The surface that this antibody Fv covers on its target, a DUF523 domain-containing protein from Thermodesulfobacteriota, combines a positively charged N-terminal stretch, the ends of two helices, and neighboring loops and strands that expose both hydrophobic and polar groups. Every structure described here, and every gain, loss or lack of change in binding, is a computational estimate rather than a measurement.

Target sequence: MKRSRKILILCHCLLNANAKVRPLATYPGVLMDALEPYLRQGVGIVQLPCPESSYLGINRWGMSKEQYDHPHFRRHCRHILTPVLDQVETYCASGCEIIGVVGADGSPNCGIHQTPMGYNGGVIGASEPVEEQIGGVHLSAGTGVFMKELKQMLAEKNITTTFMAIDEKNPGEMRTET

Starting Fv: VH: QVQLQESGPGLVKPSETLSLTCTVSGFTIKYYNWHWVRQAPGKGLEWLGVIYLDRDTSYNTPFTSRLTISVDTSKNQFSLKLSSVTAADTAVYYCARSDNTAFDHWGQGTLVTVSS VL: EIVLTQSPDFQSVTPKEKVTITCRASQSLLHLLHWYQQKPDQSPKLLIKHASILDSGIPSRFSGSGSGTDFTLTINSLEAEDAATYYCQQNLELDWTFGQGTKLEIK

Co-folded model of the target and the binder:
Amino acid sequence: MKRSRKILILCHCLLNANAKVRPLATYPGVLMDALEPYLRQGVGIVQLPCPESSYLGINRWGMSKEQYDHPHFRRHCRHILTPVLDQVETYCASGCEIIGVVGADGSPNCGIHQTPMGYNGGVIGASEPVEEQIGGVHLSAGTGVFMKELKQMLAEKNITTTFMAIDEKNPGEMRTET
Amino acid sequence: QVQLQESGPGLVKPSETLSLTCTVSGFTIKYYNWHWVRQAPGKGLEWLGVIYLDRDTSYNTPFTSRLTISVDTSKNQFSLKLSSVTAADTAVYYCARSDNTAFDHWGQGTLVTVSS
Amino acid sequence: EIVLTQSPDFQSVTPKEKVTITCRASQSLLHLLHWYQQKPDQSPKLLIKHASILDSGIPSRFSGSGSGTDFTLTINSLEAEDAATYYCQQNLELDWTFGQGTKLEIK
């Protein structure tokens, strides 16, 4: 039996929901229903590091794309992606195909088509209640901060692939970038 | 920019070896995967085989005993040899480049006729 | 071997019409299905990769959809220059295969 020469790159939480912000997990660990067809076809898996938990820890608040999109965090994303992309480059050098990168739409970092926006921070205990401070949060078209850095780094290496997403509110579906 | 061009004899006698070369310009052959595809007159496309970036090869099953694909990095070329040809091997032969996805560049094609 | 069956084999079409070509696979391809255009006396040209992603420089009137076993190439508002033969191709599993082709002619 020959190796498949096919690699799928997954955002961290698709293989480990324990890394998600607590109320966002809708499956216990691995999102098996979305991934099983790929696994059964012999596609190899590369799991990305989680940019949020490695920066803020597990007990973090859910945050908007605006809150993550700053120089320190973008540099952090590139730092943690470097060893993974060295590995991906090695697979490409052996003739493997990177058939896709799978993100999670609705994530400020791992979204492909949609990210949460509309909050730039606030103060607990301000005259405006927290519920009103966050009332403008909504999903907008756009790519997450981490995925944007990943796209740029892959382009720098001349590695082309298809970006796909799972909707965090409808996790049984996988949609390609259009 | 990236250009592929097939060259070789347009006529080959039955039972002999068909030999073609694809010259790549505007890009180094050290990267990507390199393929041969053929098309019999009035027929569809048929994948013949690939030479990978790591220089391993994969051949379409009916051709495994007759087909050899090789690369000459110093000339930026890769080649096809198909032994024991018959009239059924008459076709336009294309070389093609594959990125990690699909055949993104094709040569212009060369007709090879197998005839006594 | 993965067999790709295109439909129709041939279609005579009027300019400005919407044209739909289908490709059915003998087993799931996930999204690893690609479309090529071959004009008369020319080499094939990549149109769509991974079922739905237009290649660079391809006009937006072309679109692709589908996953698994059923895939569709759509040409919105056909132009005369689109008269060609269209092929689907899979690279999920060796041996790599093409569909038999769909020829479009302009009325």

Residues are numbered sequentially along each chain, not by an antibody scheme. Binder residues are marked VH or VL, and unmarked ones belong to the target.

At the outset, VH Asp54 and VH Asp56 form salt bridges with Arg5, while VL CDR1 lies against Lys6, Tyr38, Ile99 and their neighbors. Each trial is compared with the parent sequence, meaning the best design up to that point.

## Trial 1: VL S52T

What does an extra methyl group do in VL CDR2? With VL S52T, predicted affinity is about the same, and the parent sequence stays. The serine hydrogen-bonds to Thr176, whereas threonine only grazes it, which suggests that this bond contributes little.

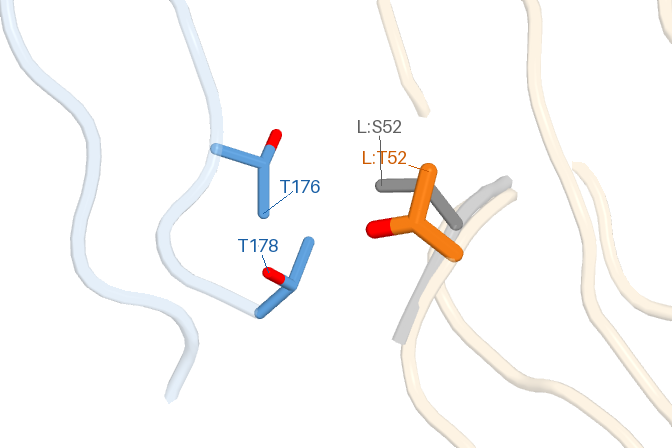
VL S52T beside target Thr176 and Thr178, with the old side chain gray, the new one orange and target residues blue. These views use one predicted model apiece and draw its polar contacts as dashes; the text follows the consensus of the predictions, so the two can differ.

## Trial 2: VL I53V

And if the next residue loses a carbon? VL I53V is predicted to bind more tightly and becomes the parent sequence. Isoleucine rests against Thr162, while valine lightly brushes Thr162, Thr176 and Glu177. These contacts do not readily explain the gain.

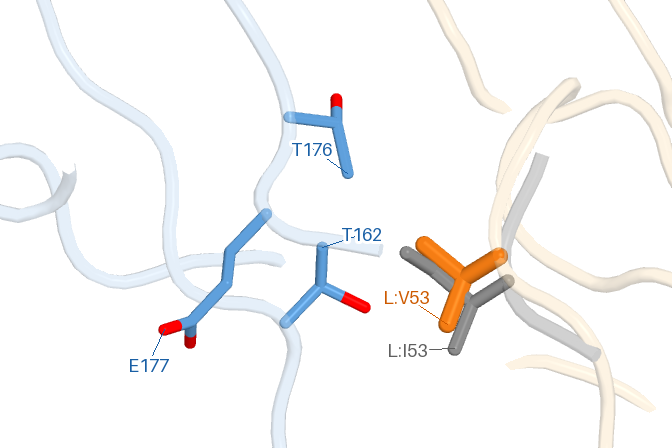
VL I53V with target Thr162, Thr176 and Glu177.

## Trial 3: VL S52Y

How does an aromatic ring fare at VL position 52? VL S52Y scores below the parent sequence and is dropped. Serine now only skims Thr176 and Thr178, and tyrosine packs against Thr176. Covering this polar tail with a ring may cost more than the added contact returns.

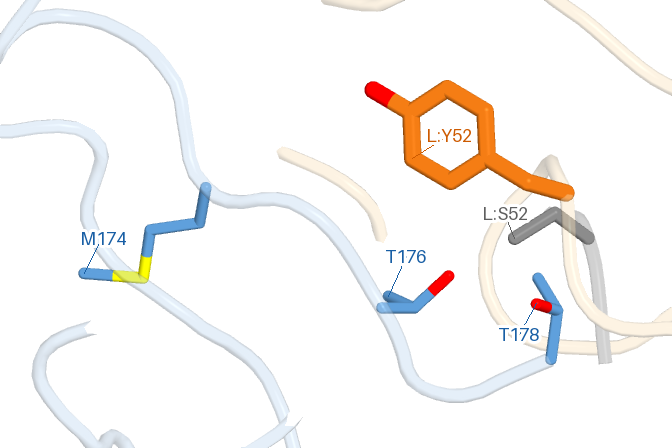
VL S52Y with target Met174, Thr176 and Thr178.

## Trial 4: VH D54N and VL L32Y

What happens when VH D54N removes a charge and VL L32Y adds a ring? Predicted binding is far weaker, and neither replacement is kept. In the parent sequence, VH Asp54 forms salt bridges with Arg3 and Arg5, and VL Leu32 sits against Lys6 and Ile99. The variant cannot be placed reliably on the target, so its contacts are unknown. Lost charge pairing, crowding or both could be responsible.

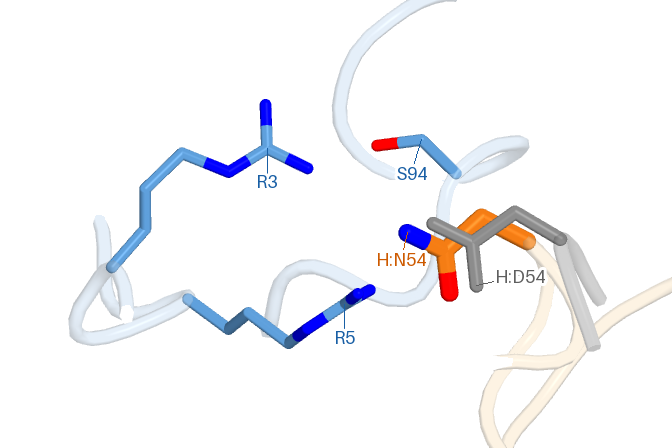
VH D54N, with the variant laid onto the earlier design's pose, near target Arg3, Arg5 and Ser94.

## Trial 5: VH D54E and VL N91F

What if the acid is lengthened by VH D54E, alongside VL N91F in CDR3? The pair is computed to be highly unfavorable and is discarded. It alters the partner of Arg3 and Arg5 and removes VL Asn91, which hydrogen-bonds to Glu97 and, through its backbone, to Lys6. No dependable model of the complex emerges, and neither replacement can be blamed alone.

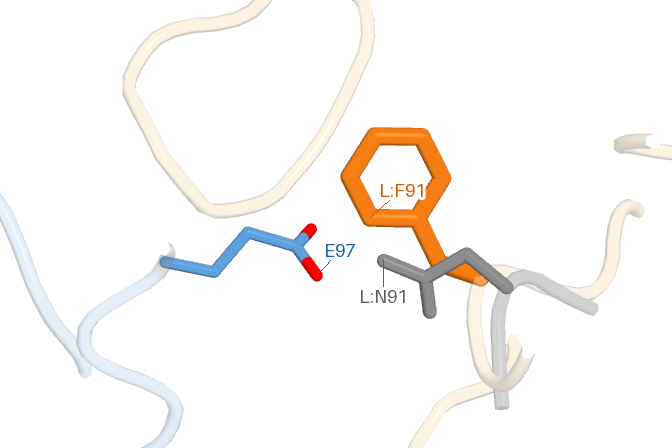
VL N91F beside target Glu97.

## Trial 6: VH S58D and VL N91G

How does a new acid, VH S58D, combine with the removal of a side chain, VL N91G? Predicted affinity increases, and both enter the parent sequence. In VH CDR2, the serine's hydrogen bond to Lys2 becomes a salt bridge. VL Gly91 gives up the bonds to Lys6 and Glu97, keeping only slight contact with Lys6.

Elsewhere, the backbones of VH Asn100 and VH Thr101 gain hydrogen bonds to Glu97, and VH Asn33 settles against Gly95. Glycine may make room for VH CDR3, but its effect cannot be separated from that of the new charge pair.

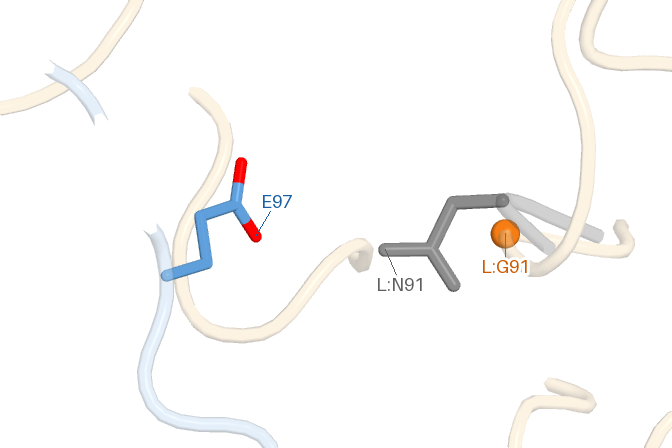
VL N91G beside target Glu97.

## Trial 7: VH Y32F

Does the hydroxyl of this VH CDR1 tyrosine matter? VH Y32F is computed to be roughly neutral and is not adopted. Tyrosine just reaches Asn158 and Thr160, and phenylalanine makes no lasting contact with the target, as befits a position on the rim.

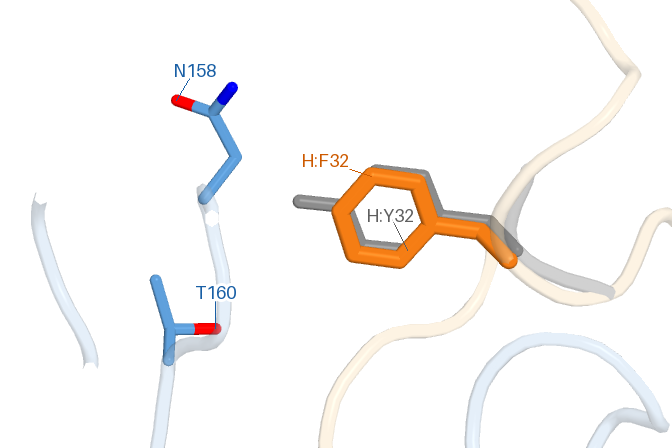
VH Y32F near target Asn158 and Thr160.

## Trial 8: VL H31I

Can a purely hydrophobic residue stand in for histidine in VL CDR1? VL H31I is predicted to bind much more weakly, so histidine stays. Its ring lies against Tyr38, Ile99 and Met164, and it hydrogen-bonds to Tyr38 and the Ile99 backbone. Isoleucine retains only the Met164 contact, and the bond from VH Asn100 to Glu97 also disappears. The site appears to need a flat ring with polar atoms.

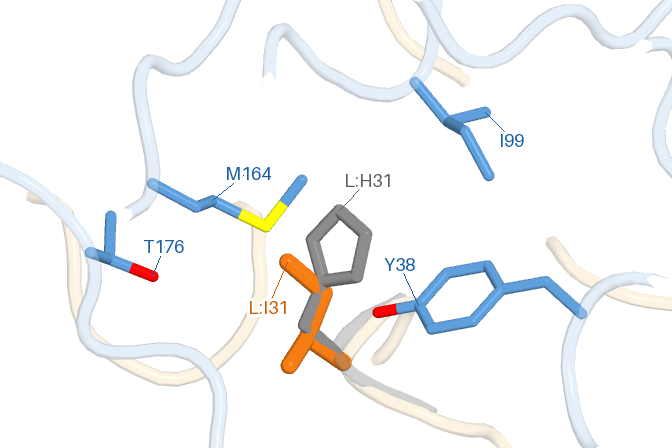
VL H31I among target Tyr38, Ile99, Met164 and Thr176.

## Trial 9: VH L53A

What comes of trimming a VH CDR2 leucine to a methyl group? VH L53A scores far above the parent sequence and takes its place. Leucine presses on Ala93, whereas alanine lightly touches the stretch from Cys92 to Gly95. VH Thr101 gains packing against Lys6, although VH Asn100 loses its backbone bond to Glu97. A plausible reading is that the smaller residue lets VH sit more comfortably against this helix end.

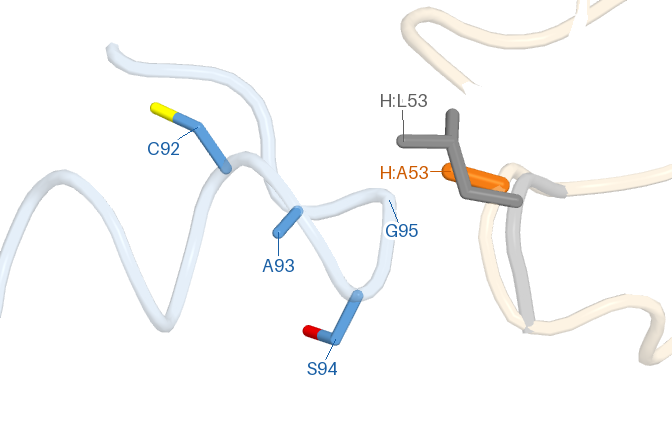
VH L53A with target Cys92, Ala93, Ser94 and Gly95.

## Trial 10: VL L30Y

Is tyrosine a match for leucine at VL position 30? With VL L30Y, predicted affinity decreases sharply, and the leucine is retained. It covers Pro37, Tyr38 and Gln41 on a target helix, while tyrosine keeps only Pro37 and Tyr38. Packing is also lost between VL His31 and Ile99, and between VH Thr101 and Lys6, suggesting that the ring shifts the wider interface.

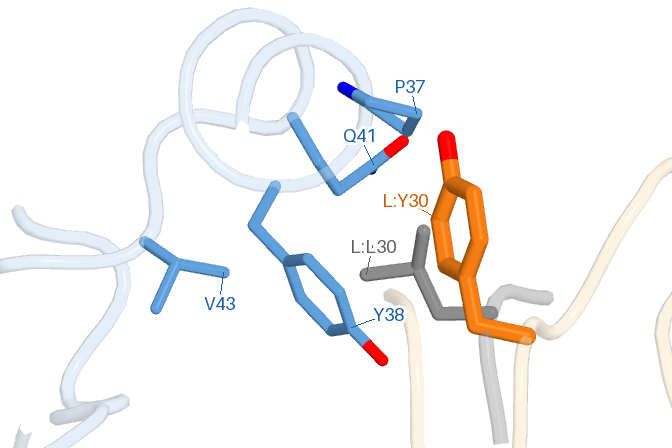
VL L30Y with target Pro37, Tyr38, Gln41 and Val43.

## Trial 11: VH D54G

What does glycine do at VH position 54 when nothing else changes? VH D54G is computed to be unfavorable and is set aside. Aspartate pairs with Arg3 and Arg5 and leans on Ser94, but glycine makes only glancing contact with Ala93, Ser94 and Gly95. New packing of VH Tyr52 against Gly95 apparently cannot make up for the missing salt bridges.

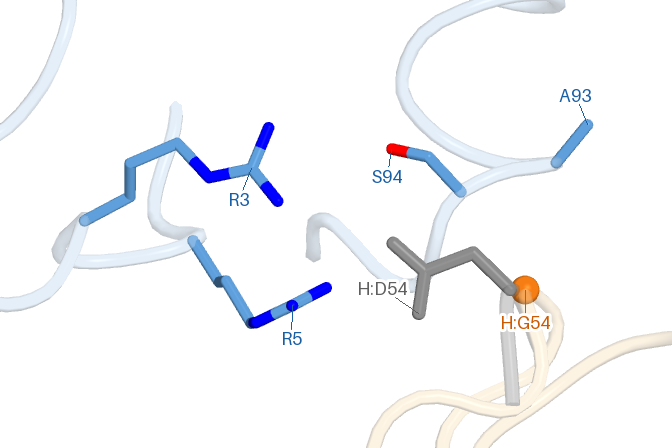
VH D54G with target Arg3, Arg5, Ala93 and Ser94.

## Trial 12: VH Y52R

How does arginine compare with tyrosine in the same loop? Predicted binding is weaker for VH Y52R, leaving the parent sequence unchanged. Both side chains lie against Arg5, but arginine brings a positive charge next to it. VH Asp99 also ends up near the like-charged Glu97. These repulsions probably outweigh the contacts that VH Asn100 and VH Thr101 gain with Glu97.

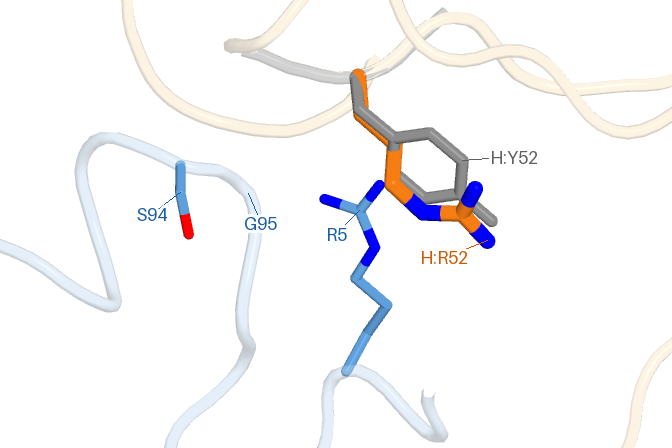
VH Y52R with target Arg5, Ser94 and Gly95.

## Trial 13: VL L32F

What about a larger hydrophobic residue at VL position 32? VL L32F scores far below the parent sequence and is not carried forward. Phenylalanine meets Lys6 and Ile99, as leucine does, and VL Ser52 gains a hydrogen bond to Thr176. However, VL Leu30 loses its packing against Gln41, VL His31 its bond to the Ile99 backbone, and VH Thr101 its packing against Lys6. The ring seems to displace its neighbors, as tyrosine may have done in trial 4.

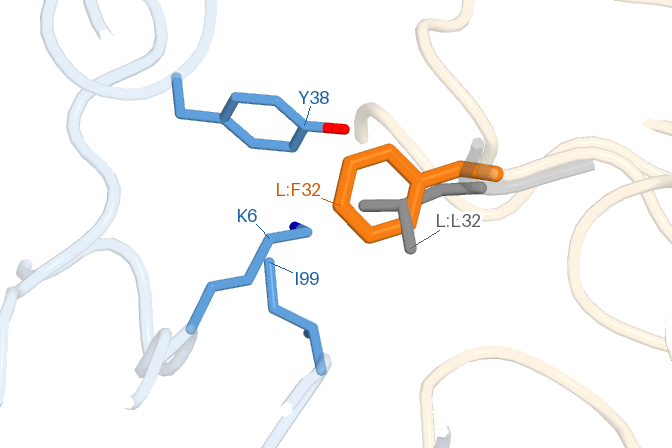
VL L32F with target Lys6, Tyr38 and Ile99.

## Trial 14: VH D58S and VL V53I

What happens if VH D58S and VL V53I restore two starting residues? The variant is predicted to bind more weakly, so the parent sequence stands. VH Ser58 scarcely reaches Lys2, where aspartate packs and forms a salt bridge. VL Ile53, like valine, only brushes Thr162 and the C-terminal tail, while VL Ser52 gains a bond to Thr176. The lost salt bridge is a plausible cause, but trial 2 suggests that isoleucine may also contribute.

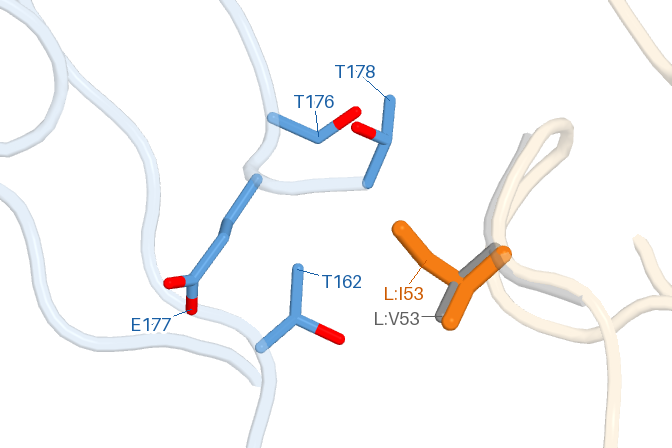
VL V53I with target Thr162, Thr176, Glu177 and Thr178.

## What the predictions favor

The best design comes from trial 9. It carries VH L53A, VH S58D, VL I53V and VL N91G, has a confidently modelled interface, and is predicted to bind far more tightly than the starting Fv.

Final sequence: VH: QVQLQESGPGLVKPSETLSLTCTVSGFTIKYYNWHWVRQAPGKGLEWLGVIYADRDTDYNTPFTSRLTISVDTSKNQFSLKLSSVTAADTAVYYCARSDNTAFDHWGQGTLVTVSS VL: EIVLTQSPDFQSVTPKEKVTITCRASQSLLHLLHWYQQKPDQSPKLLIKHASVLDSGIPSRFSGSGSGTDFTLTINSLEAEDAATYYCQQGLELDWTFGQGTKLEIK

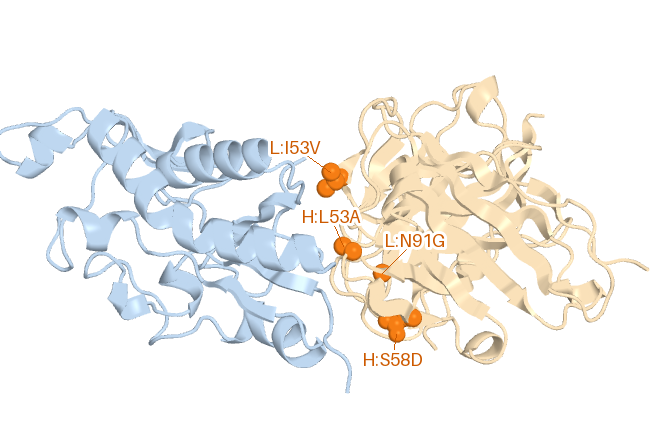
The whole final complex, with the target pale blue, the binder pale orange and side chains that differ from the start shown as orange spheres.

Opposite the target's basic N terminus, the predictions favor an acidic VH CDR2: VH Asp54 for Arg3 and Arg5, VH Asp56 for Arg5, and probably VH Asp58 for Lys2. They also prefer uncharged VH Tyr52 to arginine beside Arg5, and small VH Ala53 to leucine at the helix end. Glu97 takes hydrogen bonds from VH Asn33, VH Ser98 and the VH Thr101 backbone, an arrangement that VL Gly91 may help to accommodate.

Around Lys6, Tyr38 and Ile99, the predictions favor leucines at VL positions 30 and 32, flanking a histidine that both packs and hydrogen-bonds. VL His50 and VL Leu92 add contacts but are untested. At the rim, valine is preferred at VL position 53, while conservative replacements at VL 52 and VH 32 change little. The changes to avoid are aromatic rings at VL 30, 32 or 52, loss of VL His31 or the VH Asp54 salt bridges, and positive charge next to Arg5.